The starting design was a 123-residue nanobody (VHH) modelled against an acyl carrier protein from an Omnitrophica bacterium. All structures and binding outcomes described here were computed, not measured.

Target sequence: MEVKEEVIDLIASTLKVGKDEIKEDKTLYDSIGVDSTEMVEVVVALSKQFGVKIETNEVTKDSTPLDIARIIESKKQ

Starting binder: QVQLVESGGGLAKPGGSLRLSCVATGTLYLPIGMGWYRQAPGKDRELVAEIWISGRTRYADSVKGRFTISRDDAKNAVYLQMSDLKSEDTAVYYCNIDDVDMGGPYIDIYDYWGQGTRVTVSS

Modelled complex:
């Protein structure tokens, strides 16, 4: 499974939204209206699932799932 | 130093109720998630319920409709109201708090666990 698909699945399950609501090339704010608190919850879930350290402000509500996937892929080395 | 103090376990009959409590001592940054896990003899630890700081909850299918998780952020406490107890609920219950520090260059996650409180459901 591609990292992008895993990211979308995790965000959907974490925030209890449909996978179809999340567009890979739109920001999370624009697609599902994620707020700041929910975004911290997503970042924690991402860090735990992929075993990566995420920099403060690196992944935000203005990130797309594609942006997030690229960041995670760069950290898995 | 953070420590989690659990209470409220014990013996119950089928159909009975118990309320578990867990209170953190010490200073937390941002307790983003709180939860209860359980482990029966010979089984792996499994999620029972979790509650996020946003108020969003998740329950294991086996406890949906019977258990309710809640949190009190002023006390750094998490609770599990268990109703309609079944023998299958017999286990050691562990509370868990995920604390998040965003003050540095990385988002640091600290995972705290209680020592466990036993719940026994038997006729």
């Amino acid at each position: 499974m591609e990292v992008k698909e895993e990211v979308i699945d995790l965000i959907a399950s974490t925030l209890k939204v449909g996978k179809d609501e999340i567009k890979e090339d739109k920001t999370l704010y624009d697609s599902i209206g994620v707020d700041s608190t929910e975004m911290v919850e997503v970042v924690v879930a991402l860090s735990k699932q992929f075993g990566v350290k995420i920099e403060t402000n690196e992944v935000t509500k203005d990130s797309t799932p594609l942006d997030i996937a690229r960041i995670i892929e760069s950290k898995k080395q | 130093q953070v420590q989690l103090v659990e209470s409220g376990g014990g013996l119950a009959k089928p159909g009975g109720s118990l309320r578990l409590s867990c209170v953190a001592t010490g200073t937390l940054y941002l307790p983003i998630g709180m939860g209860w896990y359980r482990q029966a003899p010979g089984k792996d630890r499994e999620l029972v319920a979790e509650i996020w700081i946003s108020g969003r909850t998740r329950y294991a299918d086996s406890v949906k409709g019977r258990f309710t998780i809640s949190r009190d952020d002023a006390k750094n406490a998490v609770y599990l109201q268990m109703s309609d107890l079944k023998s299958e609920d017999t286990a050691v219950y562990y509370c868990n708090i995920d604390d998040v520090d965003m003050g540095g260059p990385y988002i640091d996650i600290y995972d705290y666990w209680g020592q466990g409180t036993r719940v026994t459901v038997s006729s």

Numbering runs sequentially along each chain, without an antibody scheme, and residues belong to the binder unless labelled as the target's. Ile32 of CDR1 joined Val100, Met102, Ile107 and Ile109 of CDR3 over a helical patch formed by target Val40, Val43 and Val44. CDR2 engaged target Lys16 and Glu41, Asp98 paired with target Lys48, and the CDR3 backbone hydrogen-bonded to target loop residues Ile54 and Thr56. Each mutant was built from and compared with the reference, the best design so far.

## I32V/M102L

Ile32 lay against target Val40, Glu41 and Val44, and Met102 against target Val40. The mutant was predicted to be inconsequential and was not retained. Val32 kept the same partners, while Leu102 only grazed target Val40 and Thr56. Valine, β-branched like isoleucine, probably preserved the local fit.

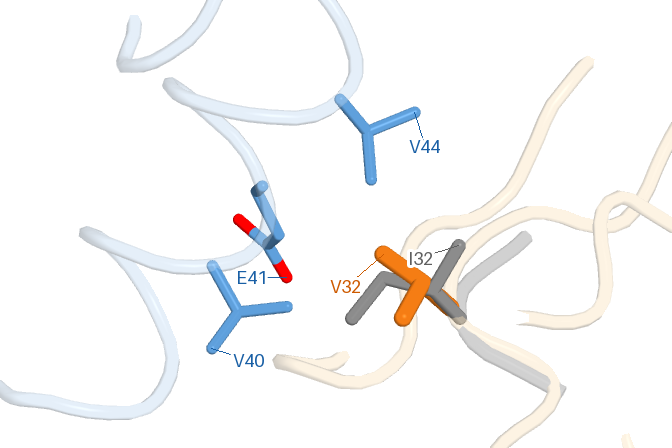
I32V, with the old side chain in gray, the new in orange, and target Val40, Glu41 and Val44 in blue. The close-ups each come from a single predicted structure, whose polar contacts are dashed; the text goes by what most predictions agree on, which may be fewer bonds.

## S54N/Y106V

Ser54 hydrogen-bonded to target Glu41 through both backbone and side chain, and Tyr106 in CDR3 rested on target Lys53 and Glu55. With these substitutions, binding was expected to weaken. Asn54 lost the hydrogen bonds and Val106 had no lasting contact; either loss could have been responsible.

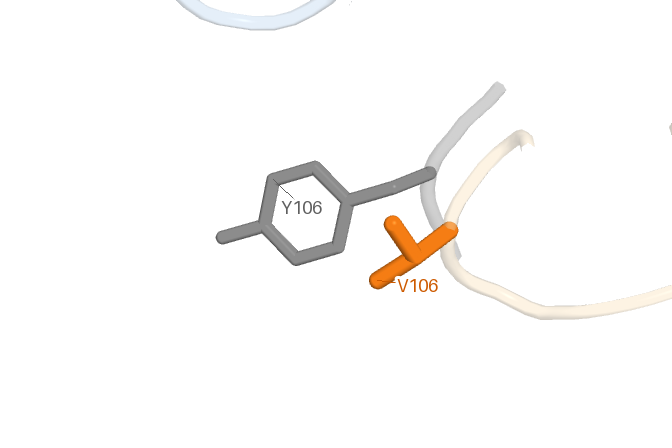
Y106V, with the old binder overlaid on the new pose and no target residue near enough to draw.

## G55R/I107F

Gly55 in CDR2 had no stable contact, whereas Ile107 touched target Val43 and Thr56 and shared a backbone hydrogen bond with target Ile54. Modelled engagement improved, and this mutant became the reference. Phe107 kept those interactions and added packing against target Val40, Ile54 and Glu55, while Asp108 gained a salt bridge to target Lys53. Arg55 remained unengaged. The larger ring may have filled the space between helix and loop, although the substitutions were not separated.

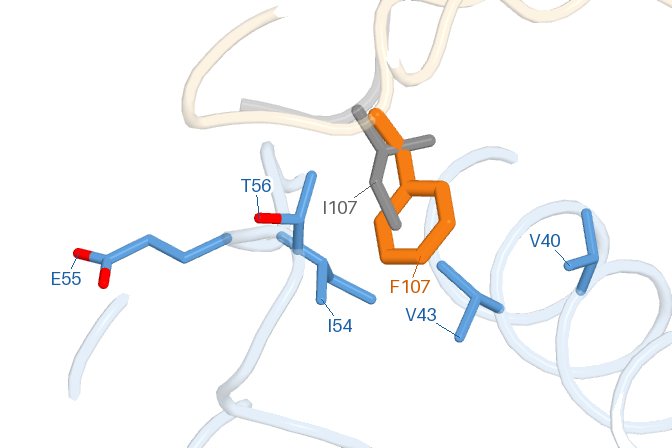
I107F with target Val40, Val43, Ile54, Glu55 and Thr56.

## I109Q

Ile109 sat against target Val44. Its replacement greatly hurt predicted binding. Gln109 still reached that valine, but Trp52 no longer did. A polar amide was probably a poor cover for this hydrophobic surface.

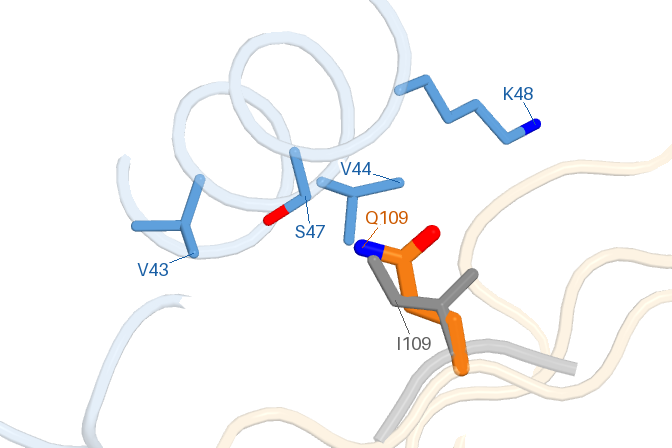
I109Q with target Val43, Val44, Ser47 and Lys48.

## I53L

Ile53 in CDR2 only brushed target Thr37 and Glu41. The computed verdict was neutral, and the reference stood. Leu53 settled against target Thr37 and made a backbone hydrogen bond to target Glu41, but these additions brought no evident advantage.

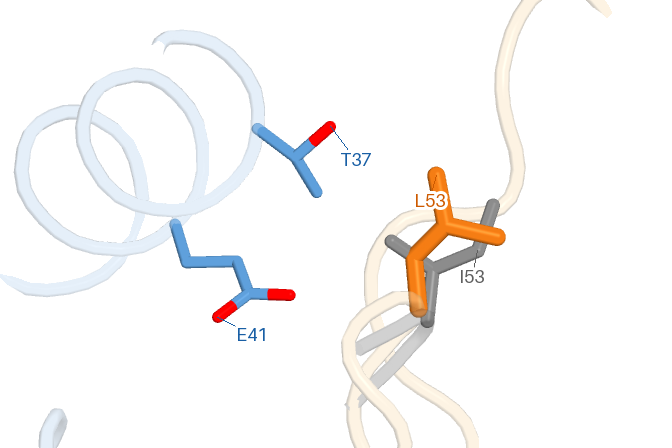
I53L with target Thr37 and Glu41.

## G104L

Gly104 in CDR3 made marginal contact with target Thr56. Introducing leucine was predicted to weaken binding. Leu104 leaned on that threonine, but Phe107 lost both its packing and its backbone hydrogen bond with target Ile54. Glycine may have permitted a loop shape that aligned the two backbones.

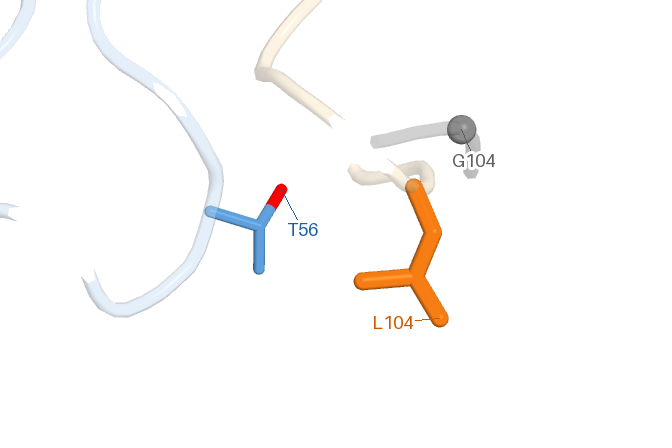
G104L beside target Thr56.

## F107L

Phe107 spanned target Val40, Val43 and Ile54 through Thr56. Modelled engagement was reduced relative to the reference. Leu107 reached only target Val40 and Thr56, and the backbone pairing with target Ile54 and Thr56 disappeared. This single substitution suggested that the ring's bulk helped seat CDR3.

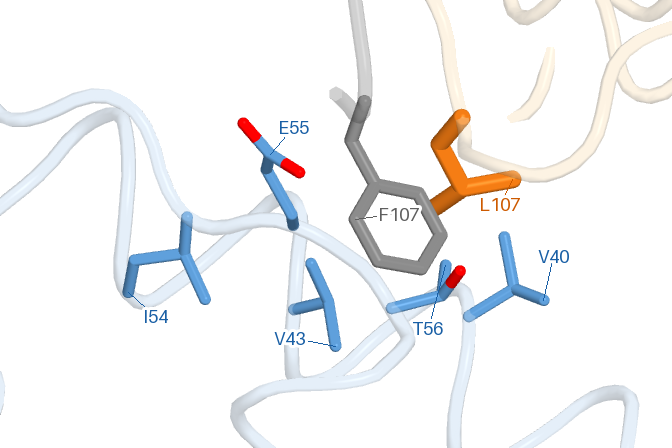
F107L with target Val40, Val43, Ile54, Glu55 and Thr56.

## I32L

Ile32 contacted target Val40, Glu41 and Val44. Exchanging it for its isomer severely hurt predicted binding. Leu32 kept the same partners, but Trp52 lost contact with target Thr14 and Val44. Since valine had been tolerated, the position appeared to favor β-branching, with leucine perhaps disturbing its neighbors.

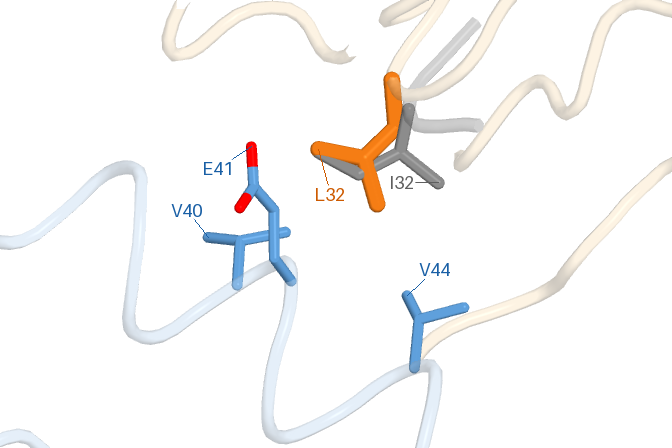
I32L with target Val40, Glu41 and Val44.

## I53H

Ile53 lay at the edge of target Thr37 and Glu41. The mutant was predicted to be detrimental. His53 remained just as peripheral, and Trp52 lost contact with target Thr14. An aliphatic residue may fit CDR2 better here, but the contacts offered little explanation.

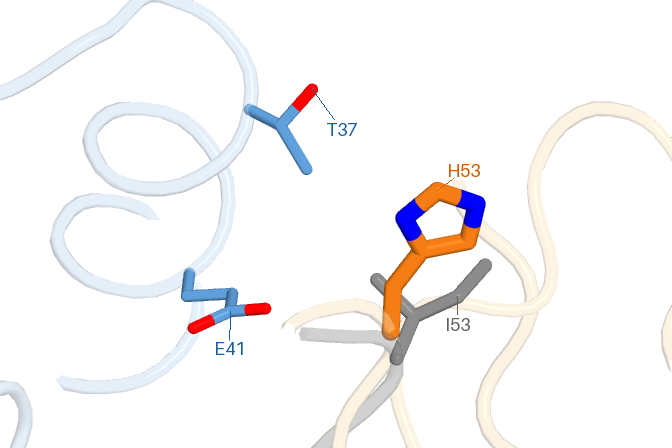
I53H with target Thr37 and Glu41.

## S54N/T57L

Ser54 hydrogen-bonded to target Glu41, and the backbone of Thr57 to target Lys16. With both replaced, binding was expected to weaken. The new residues made only glancing contacts, and the hydrogen bonds were gone. This again cast suspicion on Asn54, without isolating its effect.

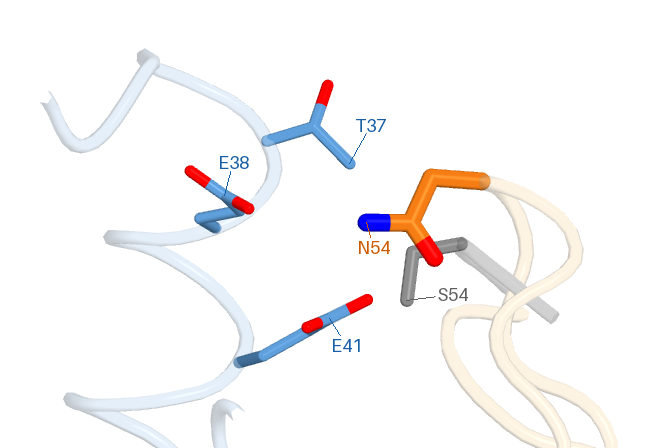
S54N with target Thr37, Glu38 and Glu41.

## I53V/I109D

Ile53 skimmed target Thr37 and Glu41, while Ile109 covered target Val44. Computed engagement fell far below that of the reference. Val53 packed more closely against both its partners, and Asp109 left target Val44 for a salt bridge with target Lys48. Lost hydrophobic cover was a plausible cause.

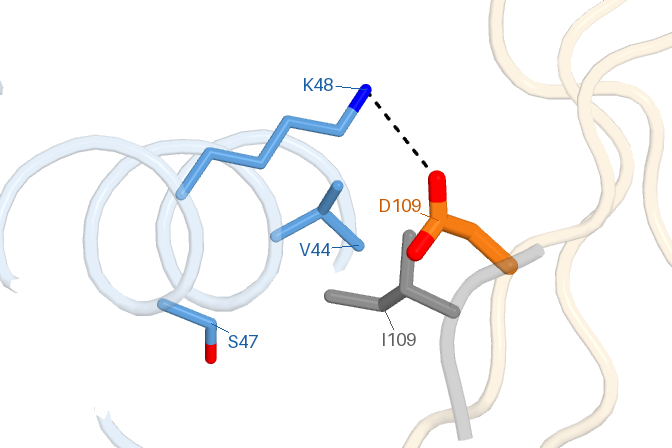
I109D in the double mutant, with target Val44, Ser47 and Lys48.

## I109D

Here Ile109, the neighbor of target Val44, was replaced alone. This greatly hurt predicted binding, so the aspartate was sufficient for a large loss. It again paired with target Lys48, while Ile32 and Trp52 also withdrew from target Val44. Together with I109Q, this implied a need for nonpolar packing that a salt bridge could not satisfy.

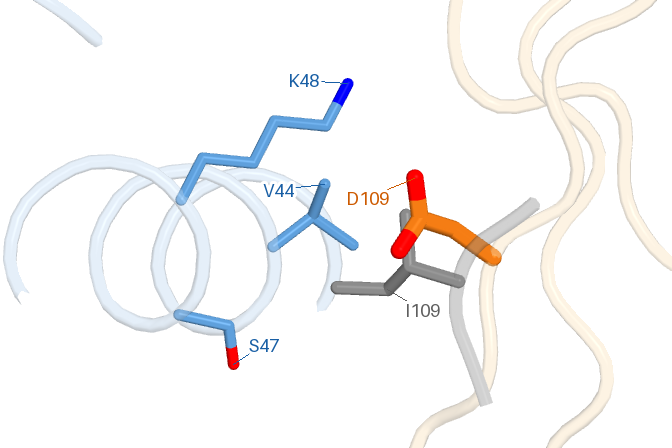
I109D alone, with target Val44, Ser47 and Lys48.

## T57E

Thr57 in CDR2 hydrogen-bonded through its backbone to target Lys16. The substitution was predicted to be inconsequential and was not kept. Glu57 preserved the bond but formed no salt bridge, consistent with an interaction that relied mainly on the backbone.

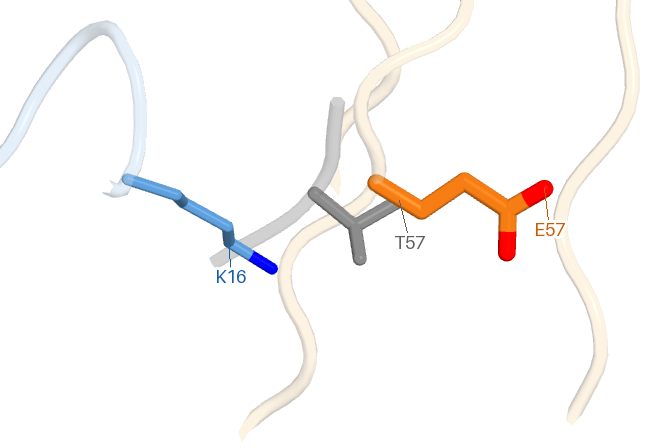
T57E beside target Lys16.

## S54Y/N96E

Ser54 hydrogen-bonded to target Glu41, and Asn96 in CDR3 scarcely reached target Lys48. With this pair introduced, binding was expected to weaken sharply. Tyr54 lay on target Thr37 without the serine's hydrogen bonds, and Glu96 formed a salt bridge with target Lys48. The lost bonds may have outweighed the new charge pair, though either substitution could have contributed.

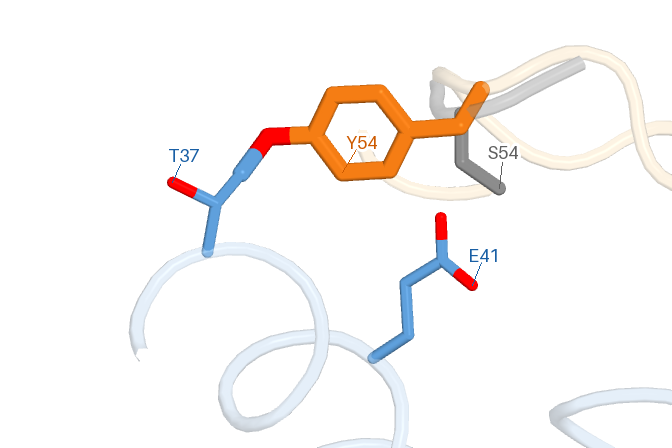
S54Y with target Thr37 and Glu41.

## G33L

Gly33 in CDR1 made no persistent contact with the target. Modelled engagement improved greatly, and the mutant became the reference, retaining G55R/I107F. Leu33 only grazed target Lys48, so direct contacts did not explain the gain. It may have stiffened CDR1 or supported the neighboring loops.

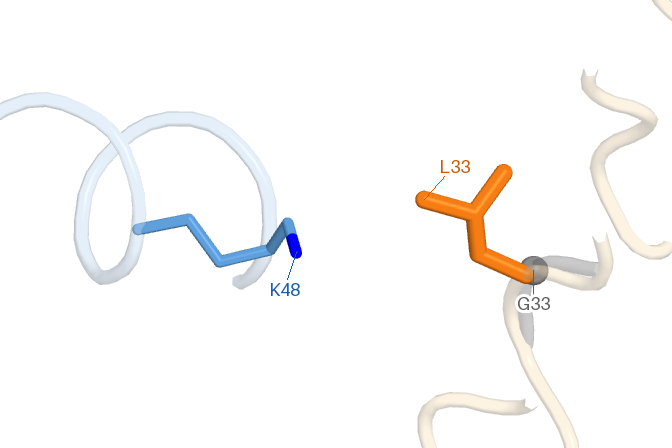
G33L beside target Lys48.

## S54R/D98L

Ser54 hydrogen-bonded to target Glu41, and Asp98 formed a salt bridge with target Lys48. Replacing both strongly hurt predicted binding. Arg54 paired with target Asp35 and kept the backbone bond to target Glu41, but not the side-chain bond. Leu98 touched target Lys48 without complementing its charge. Either lost polar interaction could have mattered.

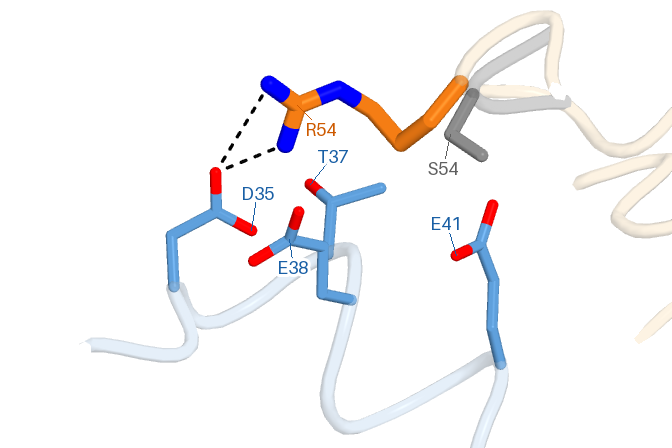
S54R with target Asp35, Thr37, Glu38 and Glu41.

## D111S

Asp111 in CDR3 had no regular partner on the target. The computed verdict was neutral, leaving the reference unchanged. Ser111 had no partner either, suggesting that the position lay outside the interface.

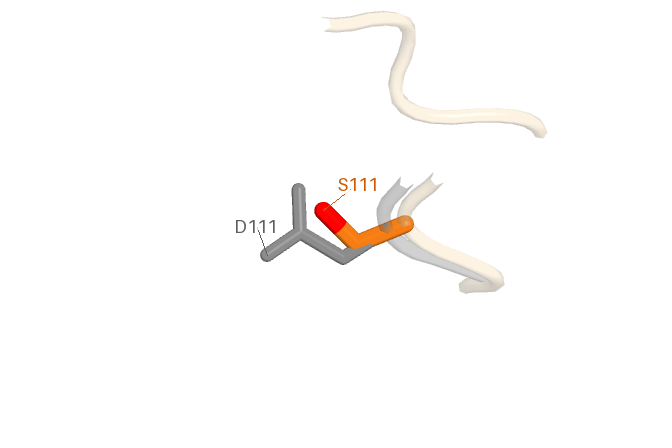
D111S, with no target residue close enough to draw.

## W52Y/M102W

Trp52 in CDR2 covered target Thr14, Glu41, Val44 and Ala45, and Met102 met target Val40. These substitutions were expected to weaken binding greatly. Tyr52 no longer reached target Val44 or Ala45, while Trp102 stayed on target Val40. The smaller ring at position 52 was a likely cause, but crowding at 102 could not be excluded.

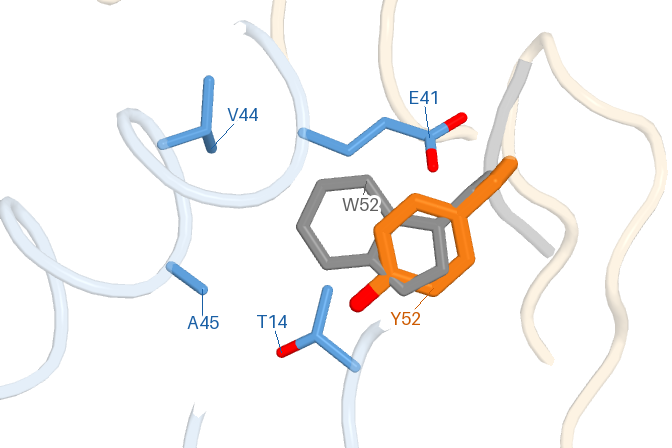
W52Y with target Thr14, Glu41, Val44 and Ala45.

## P105G/F107L

Pro105 shared a backbone hydrogen bond with target Thr56, and Phe107 bridged the target's helix and loop. Predicted engagement was far lower than for the reference. Both positions kept their backbone bonds, but Leu107 packed only against target Val43, and Val100 and Met102 lost their hold on the helix. Glycine's flexibility may have compounded the loss of the ring, although F107L alone had been assessed on an earlier reference.

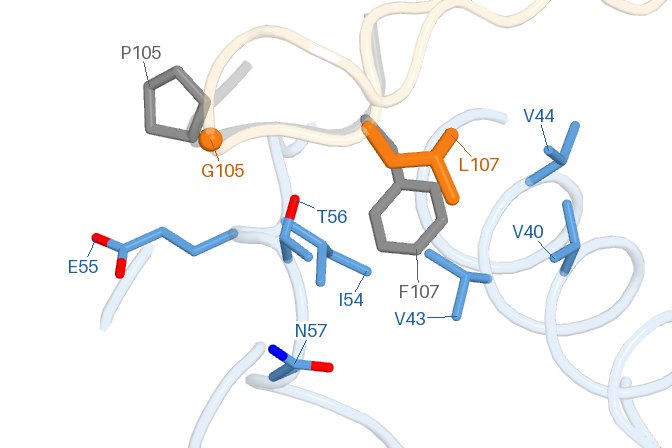
P105G/F107L with target Val40, Val43, Val44 and Ile54 through Asn57.

## Final design and target preferences

The best design carried G33L/G55R/I107F. It was predicted to bind far better than the starting nanobody, with a confidently modelled interface.

Final binder: QVQLVESGGGLAKPGGSLRLSCVATGTLYLPILMGWYRQAPGKDRELVAEIWISRRTRYADSVKGRFTISRDDAKNAVYLQMSDLKSEDTAVYYCNIDDVDMGGPYFDIYDYWGQGTRVTVSS

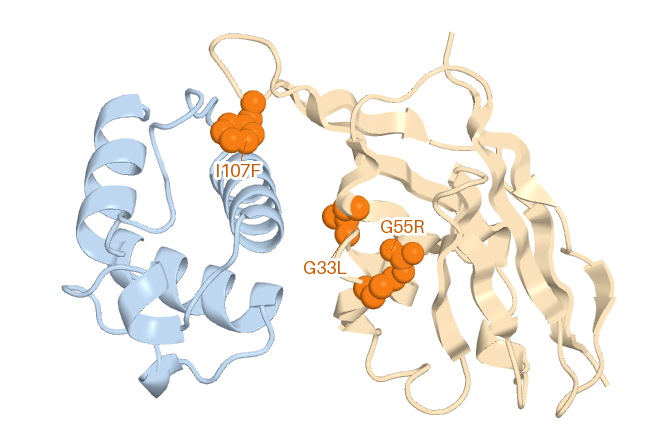
The final complex, with the target in pale blue, the binder in pale orange and the G33L/G55R/I107F side chains as orange spheres.

The predictions favored close hydrophobic cover of target Val40, Val43 and Val44. This came from a β-branched residue at binder position 32, an aromatic ring at 107 and nonpolar isoleucine at 109, probably aided by the broad ring of Trp52 and by Val100 and Met102. Leucine was strongly preferred to glycine at 33 despite little direct contact. Glycine at 104 appeared to help the CDR3 backbone pair with target Ile54 and Thr56.

Around this core, the favored designs kept a small hydrogen-bonding serine at 54 facing target Glu41 and an aspartate at 98 facing target Lys48, although that evidence came only from double mutants. Leu53, Glu57 and Ser111 were tolerated without benefit. The predictions argued against polar residues at 109, histidine at 53, and leucine at 32, 104 or 107, and against gaining a salt bridge at the expense of existing packing or hydrogen bonds.